Biochemist: The starting design is an antibody Fv against the plasmid stabilization system protein ParE from Methylobacteriaceae.

Target: MRLRLTRPAASQLDKVLAYLDRRNPQGARKVQQRLGAAMDLLLHHPFAGSRTARPGIRRLMARPYPYAITYQVAANEIVILGIRHTARRPQP

Starting design: VH: QVQLVQSGAEVKKPGASVKVSCKAFGYTFTEHRIHWVRQAPGQGLEWVGWINPEDGNTNYAQKFQGRVTMTRDTSISTAYMELSRLRSDDTAVYYCARRGGLFITFDIWGQGTMVTVSS VL: DIQMTQSPSSVSASVGDRVTIACRASESISFWLNWYQQRPGKAPQLLIYAANILHSGVPSRFSGSGSGTDFTLTINSLQPEDFATYYCQQGSLSKSTFGGGTKLEIK

The two are predicted to dock like this:
Amino acid sequence: MRLRLTRPAASQLDKVLAYLDRRNPQGARKVQQRLGAAMDLLLHHPFAGSRTARPGIRRLMARPYPYAITYQVAANEIVILGIRHTARRPQP
Amino acid sequence: QVQLVQSGAEVKKPGASVKVSCKAFGYTFTEHRIHWVRQAPGQGLEWVGWINPEDGNTNYAQKFQGRVTMTRDTSISTAYMELSRLRSDDTAVYYCARRGGLFITFDIWGQGTMVTVSS
Amino acid sequence: DIQMTQSPSSVSASVGDRVTIACRASESISFWLNWYQQRPGKAPQLLIYAANILHSGVPSRFSGSGSGTDFTLTINSLQPEDFATYYCQQGSLSKSTFGGGTKLEIK
């Protein structure tokens, strides 16, 4: 099982960390580590995230931080599709 | 043209200090951290530390803590690295590198500054 | 600090060969792993970031894989310009470290 980021997911992650690094560098390091650990969890538990309205697309919360990882499970790989902040809008 | 231009080669005696400069061109200097990386002859890359030009904050590798000082002058878009109490094993090429926007990469490197420490 | 271990330290290969270079982190760095190419007398150049994403202008014969602690760089169908030293680098917001390097030489 491999983990792969799409270019859009990598861009979203960079934006999240750049925003946090400017406001709270120590917090940014912790969020970086937590997001990494969450993605490593998916390698051992590919279905840990909740199903979404889009078929084949799952969503894992990076608790305690307000970030969600959207991903899909493909043959022998986890594809990270996006990383978004959750606290700024209502959740479905 | 985005580039980093470093000061010229230095020859120093053990116990002295050296200060290497790194001038940025073609981008907003305060928006990117500057990292310093050295390479002894025939050896690999060794991270020394970084400076944030916006606020002057630094972070040094433990090996260099207490001997290295990184500063900057935003009016001339220049970063500096000073290494004190030089030893012969500090002989190396010292690079400055800009932190890229993605994944803490070093996307632009200076040409390197050879520092030779000899008795 | 996180230790980065590269293997092998050197490899001899011929034009057209496939080469695989390994990098291991002392603790999980997830996918915060970059690869650099350094030709003699030159500054390093970014090759791959986020373990598997090619930097702009990098030929598709280069690929990266891995996550957590174990990473690889693969060069398919070596070209004469690929004989250089390759470094992995862990990209932390606080500190960074490089692997010891892998020198790729003509057989």

How does it sit?

Structural biologist: The structures, and every verdict on whether binding rises, falls or holds, are computed rather than measured. H: and L: mark the heavy and light chains, each numbered sequentially; unprefixed residues are ParE's.

H:Phe103, L:Phe31 and L:Trp32 cover a hydrophobic patch including Leu5, Leu13, Leu17 and Met39. Around it, H:Arg33 and H:Arg99 form salt bridges with Asp21, CDR-L2 meets Arg7, CDR-L3 lies along Arg29 and Gln32, and L:Ser28 hydrogen-bonds to Asp40.

Biochemist: What does H:L102Y do in CDR-H3?

Structural biologist: It is predicted to improve binding and becomes the incumbent, the design that later candidates build on and are compared with. Leucine touches only Asp14. Tyrosine also reaches Leu17 and Ala18, hydrogen-bonds to Asp21 and bonds through its backbone to Asp14. Some of this apparently outweighs losing the H:Arg99 salt bridge.

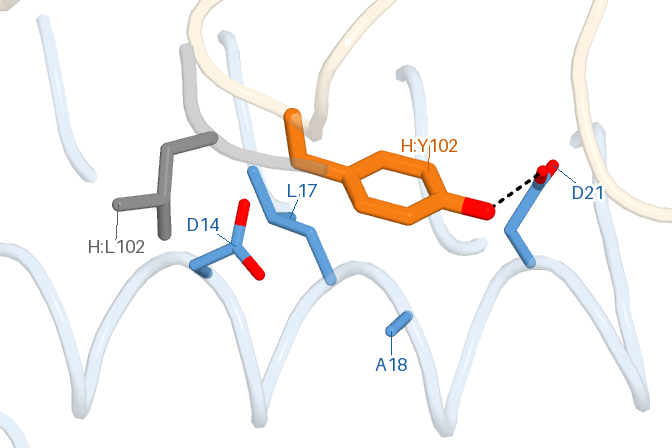
H:L102Y beside Asp14, Leu17, Ala18 and Asp21, with the old side chain gray, the new orange and target residues blue. These views use one predicted model apiece and draw its polar contacts as dashes; only those that persist from model to model count as bonds in the text.

Biochemist: And H:Y102G?

Structural biologist: It scores about level with the incumbent, so tyrosine stays. Glycine gives up the ring's contacts but keeps the backbone bond to Asp14, and the H:Arg99 salt bridge returns. That backbone bond, which leucine lacks, may matter more than the ring.

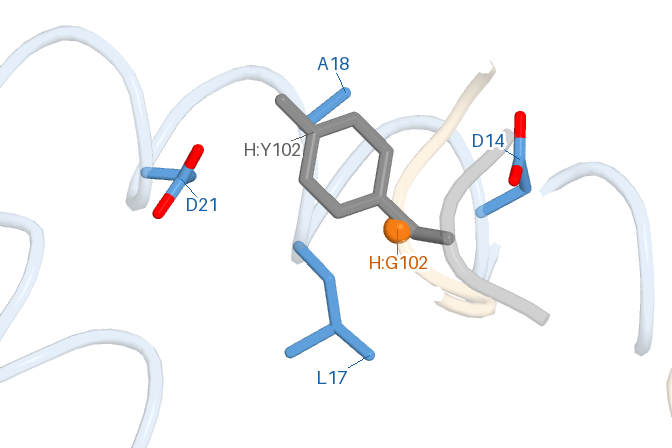
H:Y102G near Asp14, Leu17, Ala18 and Asp21.

Biochemist: What about L:L93G in CDR-L3?

Structural biologist: This candidate scores above the incumbent and replaces it. Leucine rests against Ala28 and Gln32, whereas glycine only grazes Arg29. However, neighboring L:Ser92 gains a backbone hydrogen bond to Arg29, suggesting that glycine lets the loop settle better against the helix.

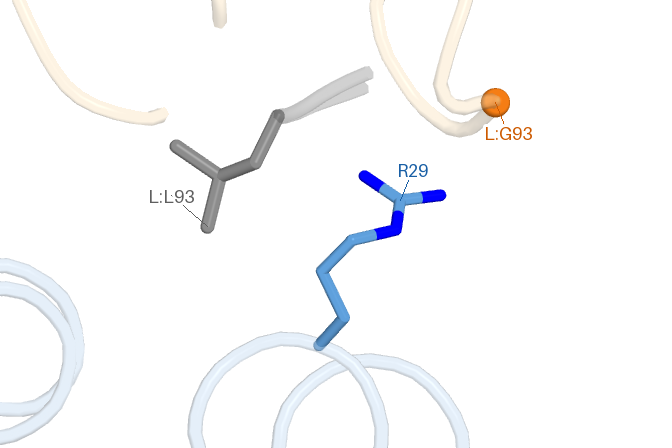
L:L93G beside Arg29.

Biochemist: How does L:F31Y fare in CDR-L1?

Structural biologist: It is predicted to impair binding severely. Phenylalanine nestles among Leu3, Arg4, Leu5, Met39 and Ile80; tyrosine keeps only Leu3 and Met39. The pose shifts, and L:Ser28 loses Asp40. A hydroxyl is probably costly to bury in such greasy surroundings.

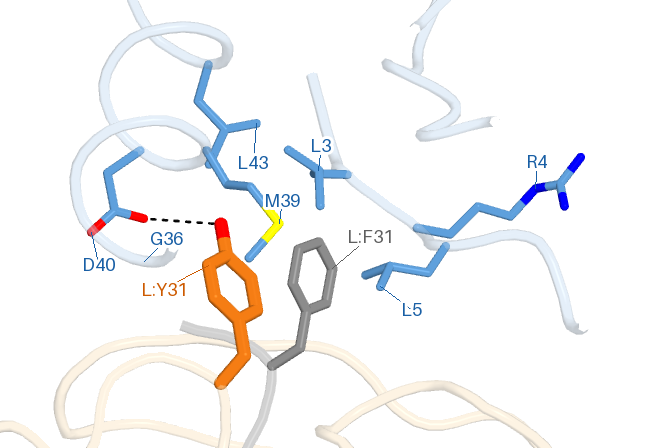
L:F31Y among Leu3, Arg4, Leu5 and Met39.

Biochemist: And L:N52R in CDR-L2?

Structural biologist: That scores far below the incumbent. Both side chains touch Arg4, but only asparagine hydrogen-bonds to the backbone of Leu5. Losing that bond to the strand while placing a positive charge beside Arg4 could explain the drop.

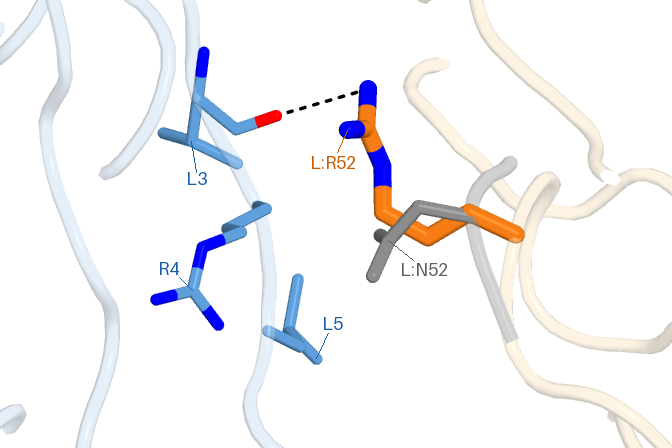
L:N52R beside Leu3, Arg4 and Leu5.

Biochemist: What happens with L:F31V + L:W32F?

Structural biologist: The pair is predicted to improve binding, and both mutations are carried forward. Valine retains Leu5 and Met39 while giving up Leu3, Arg4 and Ile80. L:Phe32 keeps tryptophan's contacts with Leu13 and Gln32 and adds Leu17. Two smaller nonpolar residues may fit the patch better together, though neither can be credited alone.

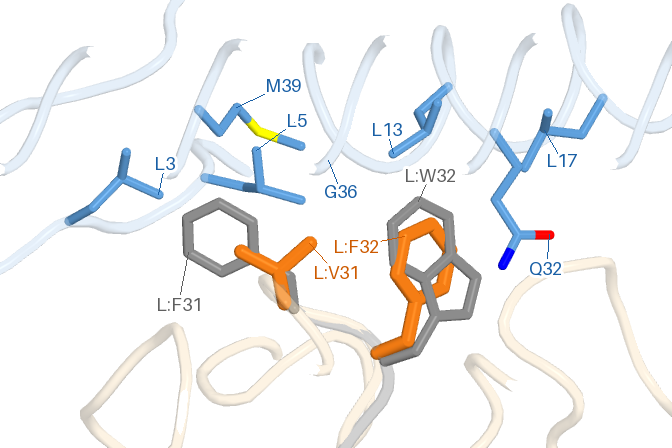
L:F31V + L:W32F with Leu5, Leu13, Leu17, Gln32 and Met39.

Biochemist: Back in CDR-H3, what about H:F103V?

Structural biologist: Predicted binding is essentially unchanged, and the incumbent stands. Phenylalanine covers Leu5, Ala10 and Leu13. Valine touches Leu13 and Asp14, and both its backbone and that of H:Ile104 bond to Asp14, perhaps compensating for the smaller hydrophobic surface.

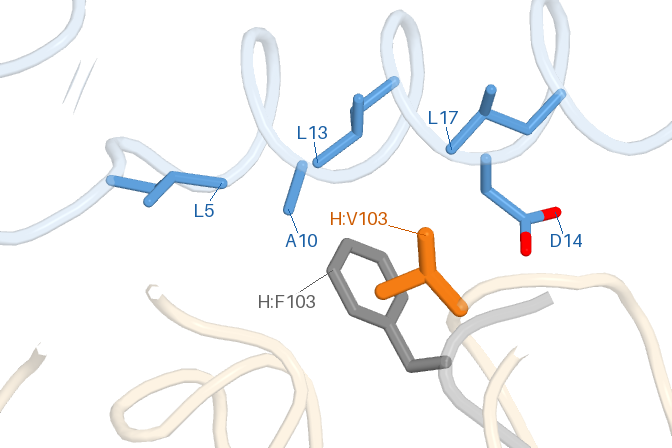
H:F103V near Leu5, Ala10, Leu13 and Asp14.

Biochemist: And L:I53Y?

Structural biologist: It scores far below the incumbent. Isoleucine lies against Arg7 and Ala10; tyrosine keeps both and hydrogen-bonds to the backbone from Leu5 through Arg7. Meanwhile, L:Asn52 loses its bond to Leu5, and L:Leu54 its bond to Arg7. The ring seems to displace interactions worth more than those it brings.

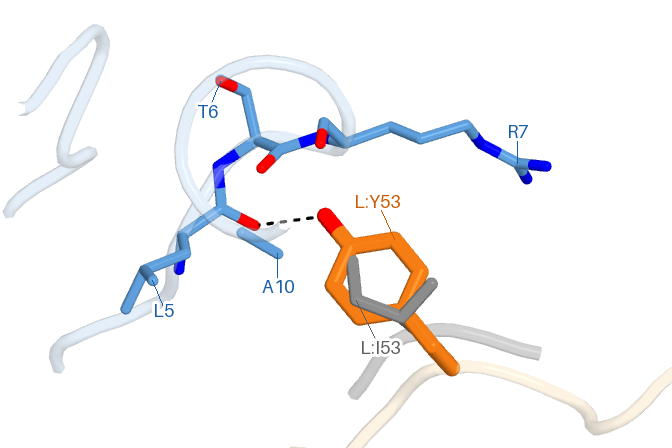
L:I53Y along Leu5, Thr6, Arg7 and Ala10.

Biochemist: What does H:F103Y do?

Structural biologist: This mutation is predicted to impair binding. Tyrosine keeps Leu13 and bonds to the backbone of Ala10 and Asp14, but loses phenylalanine's packing against Leu5 and Ala10. Valine loses that packing too without penalty, so the hydroxyl's polarity or added length is the likelier problem.

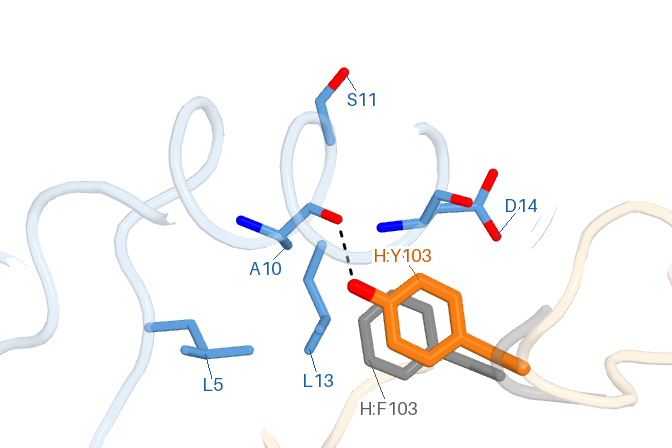
H:F103Y with Leu5, Ala10, Leu13 and Asp14.

Biochemist: How about L:N52D + L:G93N?

Structural biologist: Together they score far below the incumbent. Aspartate stays against Arg4 but loses the Leu5 backbone bond, plausibly because it lacks asparagine's amide donor. L:Asn93, like glycine, hardly reaches Arg29, but may restrict the loop. Either mutation could be responsible.

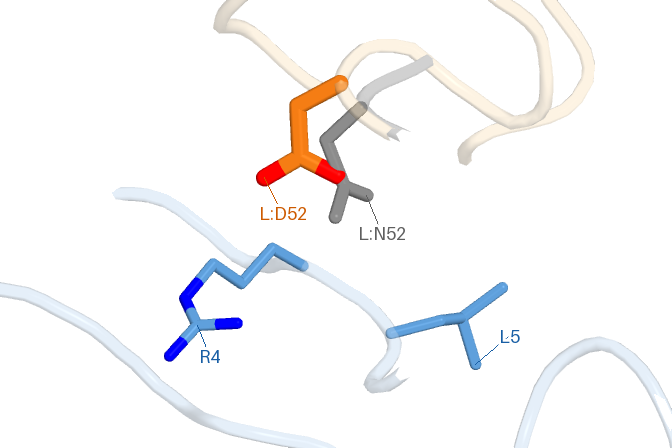
L:N52D beside Arg4 and Leu5.

Biochemist: And L:S28K + L:Y49H?

Structural biologist: The combination is predicted to impair binding. Lysine replaces serine's hydrogen bond to Asp40 with a salt bridge, while histidine loses the framework tyrosine's faint contact with Arg7. L:Ser30 also leaves Gly36. Exposed salt bridges often bring little net benefit, but the two mutations' effects cannot be separated here.

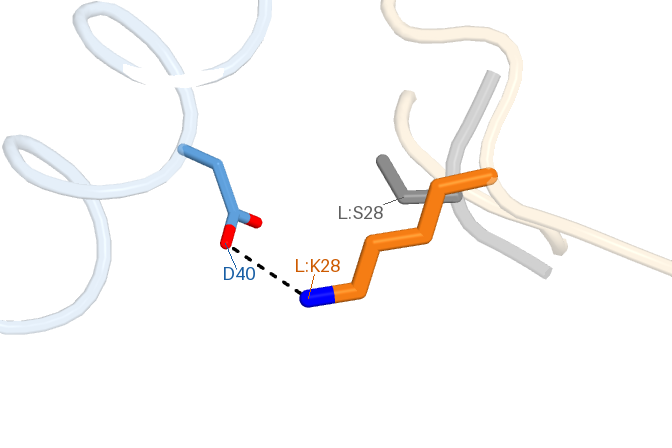
L:S28K beside Asp40.

Biochemist: What about H:F103L + L:S94G?

Structural biologist: It roughly ties with the incumbent and is not adopted. Leucine keeps Ala10 and Leu13, loses Leu5 and gains a backbone bond to Asp14. Serine and glycine at L:94 both merely brush Arg29. This fits H:103 accepting several nonpolar shapes.

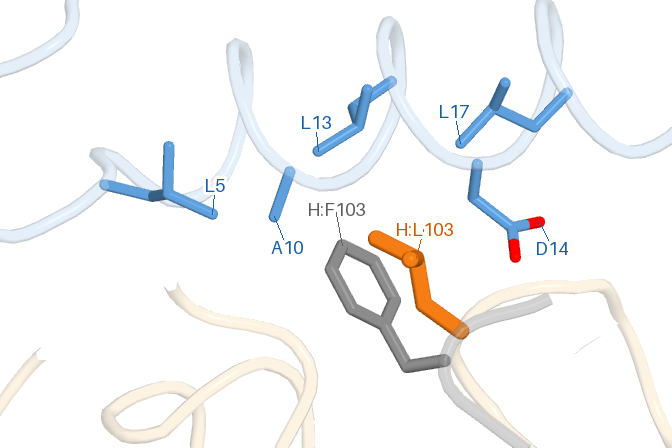
H:F103L near Leu5, Ala10, Leu13 and Asp14.

Biochemist: And L:S30G + L:G93L?

Structural biologist: This candidate is predicted to impair binding sharply. Serine's contact with Gly36 fades with glycine, and L:93 trades a marginal contact with Arg29 for one with Gln32. These small changes do not explain so large a drop.

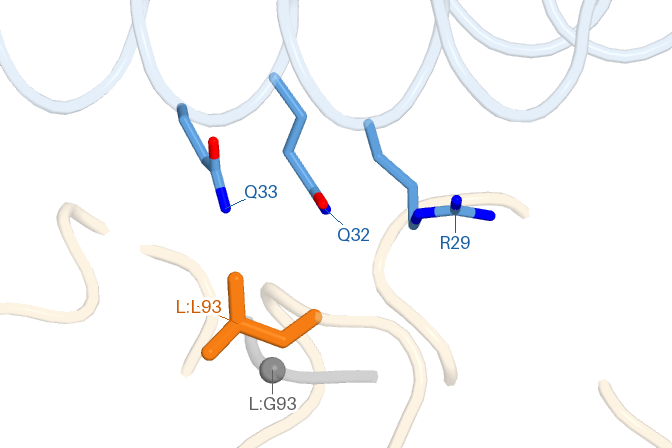
L:G93L near Arg29, Gln32 and Gln33.

Biochemist: How does L:S30N + L:S92Y compare?

Structural biologist: It scores below the incumbent. Where L:Ser30 simply touches Gly36, asparagine adds hydrogen bonds to that residue's backbone and to Asp40, and reaches Met39. L:Tyr92 keeps the backbone bond to Arg29 but loses the one to Gln32. L:Phe32 also leaves Leu17, and L:Ile53 leaves Ala10, so the pair's losses may outweigh its gains.

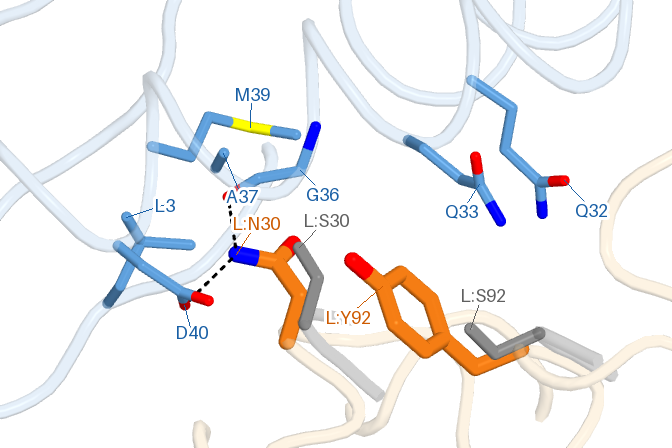
L:S30N + L:S92Y with Gln32, Gly36, Met39 and Asp40.

Biochemist: What does L:G93L do alone?

Structural biologist: Restoring leucine is predicted to impair binding. It contacts Ala28, Arg29 and Gln32, much more than glycine does, but L:Ser92 loses its Gln32 bond, L:Phe32 loses Leu17 and L:Ile53 loses Ala10. Bulk here seems to unseat other residues. The drop is larger with L:S30G included, suggesting that serine contributes, at least alongside this leucine.

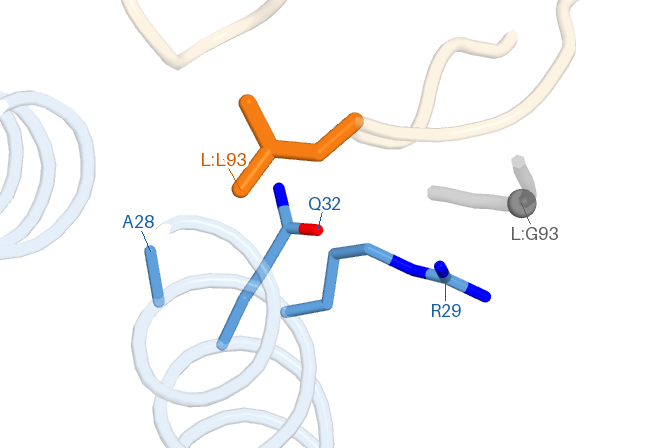
L:G93L beside Ala28, Arg29 and Gln32.

Biochemist: And L:V31K?

Structural biologist: It scores far below the incumbent. Lysine keeps valine's contacts with Leu5 and Met39 and adds a hydrogen bond to the Leu3 backbone. That probably cannot repay stripping water from a charge in a hydrophobic site, echoing the result with tyrosine here.

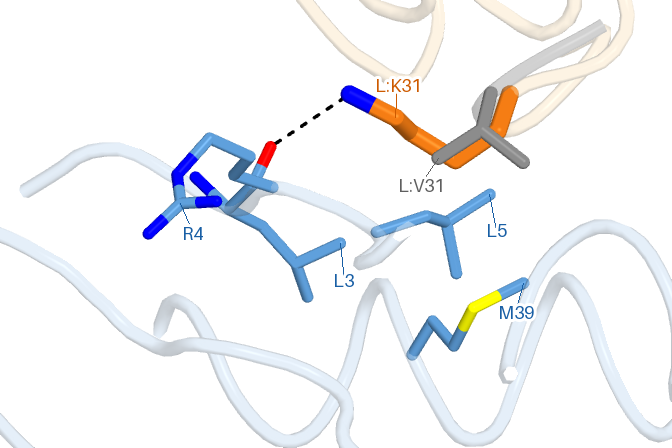
L:V31K among Leu3, Arg4, Leu5 and Met39.

Biochemist: Which design comes out best overall?

Structural biologist: The one carrying H:L102Y + L:F31V + L:W32F + L:L93G. It scores far above the start, and its interface is confidently predicted.

Final design: VH: QVQLVQSGAEVKKPGASVKVSCKAFGYTFTEHRIHWVRQAPGQGLEWVGWINPEDGNTNYAQKFQGRVTMTRDTSISTAYMELSRLRSDDTAVYYCARRGGYFITFDIWGQGTMVTVSS VL: DIQMTQSPSSVSASVGDRVTIACRASESISVFLNWYQQRPGKAPQLLIYAANILHSGVPSRFSGSGSGTDFTLTINSLQPEDFATYYCQQGSGSKSTFGGGTKLEIK

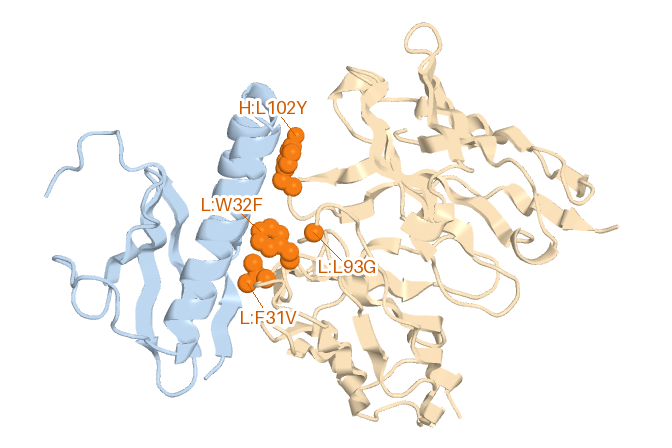
The final complex, with ParE pale blue, the Fv pale orange and side chains that differ from the start as orange spheres.

Biochemist: So what does this target want from a binder?

Structural biologist: The predictions favor a nonpolar center over Leu5, Leu13, Leu17 and Met39: L:Val31 paired with L:Phe32, and phenylalanine or a smaller hydrophobic residue at H:103. Around it, they favor hydrogen bonds involving backbone: H:102 to Asp14, with either tyrosine or glycine; L:Asn52 to Leu5; L:Leu54 to Arg7; and L:Ser92 to Arg29 and Gln32, with glycine at L:93. Serines at L:28 and L:30 appear to suit Asp40 and Gly36, though that evidence comes from paired mutations.

They disfavor a hydroxyl-bearing ring or a charge at L:31, tyrosine at H:103 or L:53, leucine at L:93, and swapping the L:Asn52 amide for a charged group. Extra contacts at one position are a poor guide to predicted binding when neighboring residues lose theirs.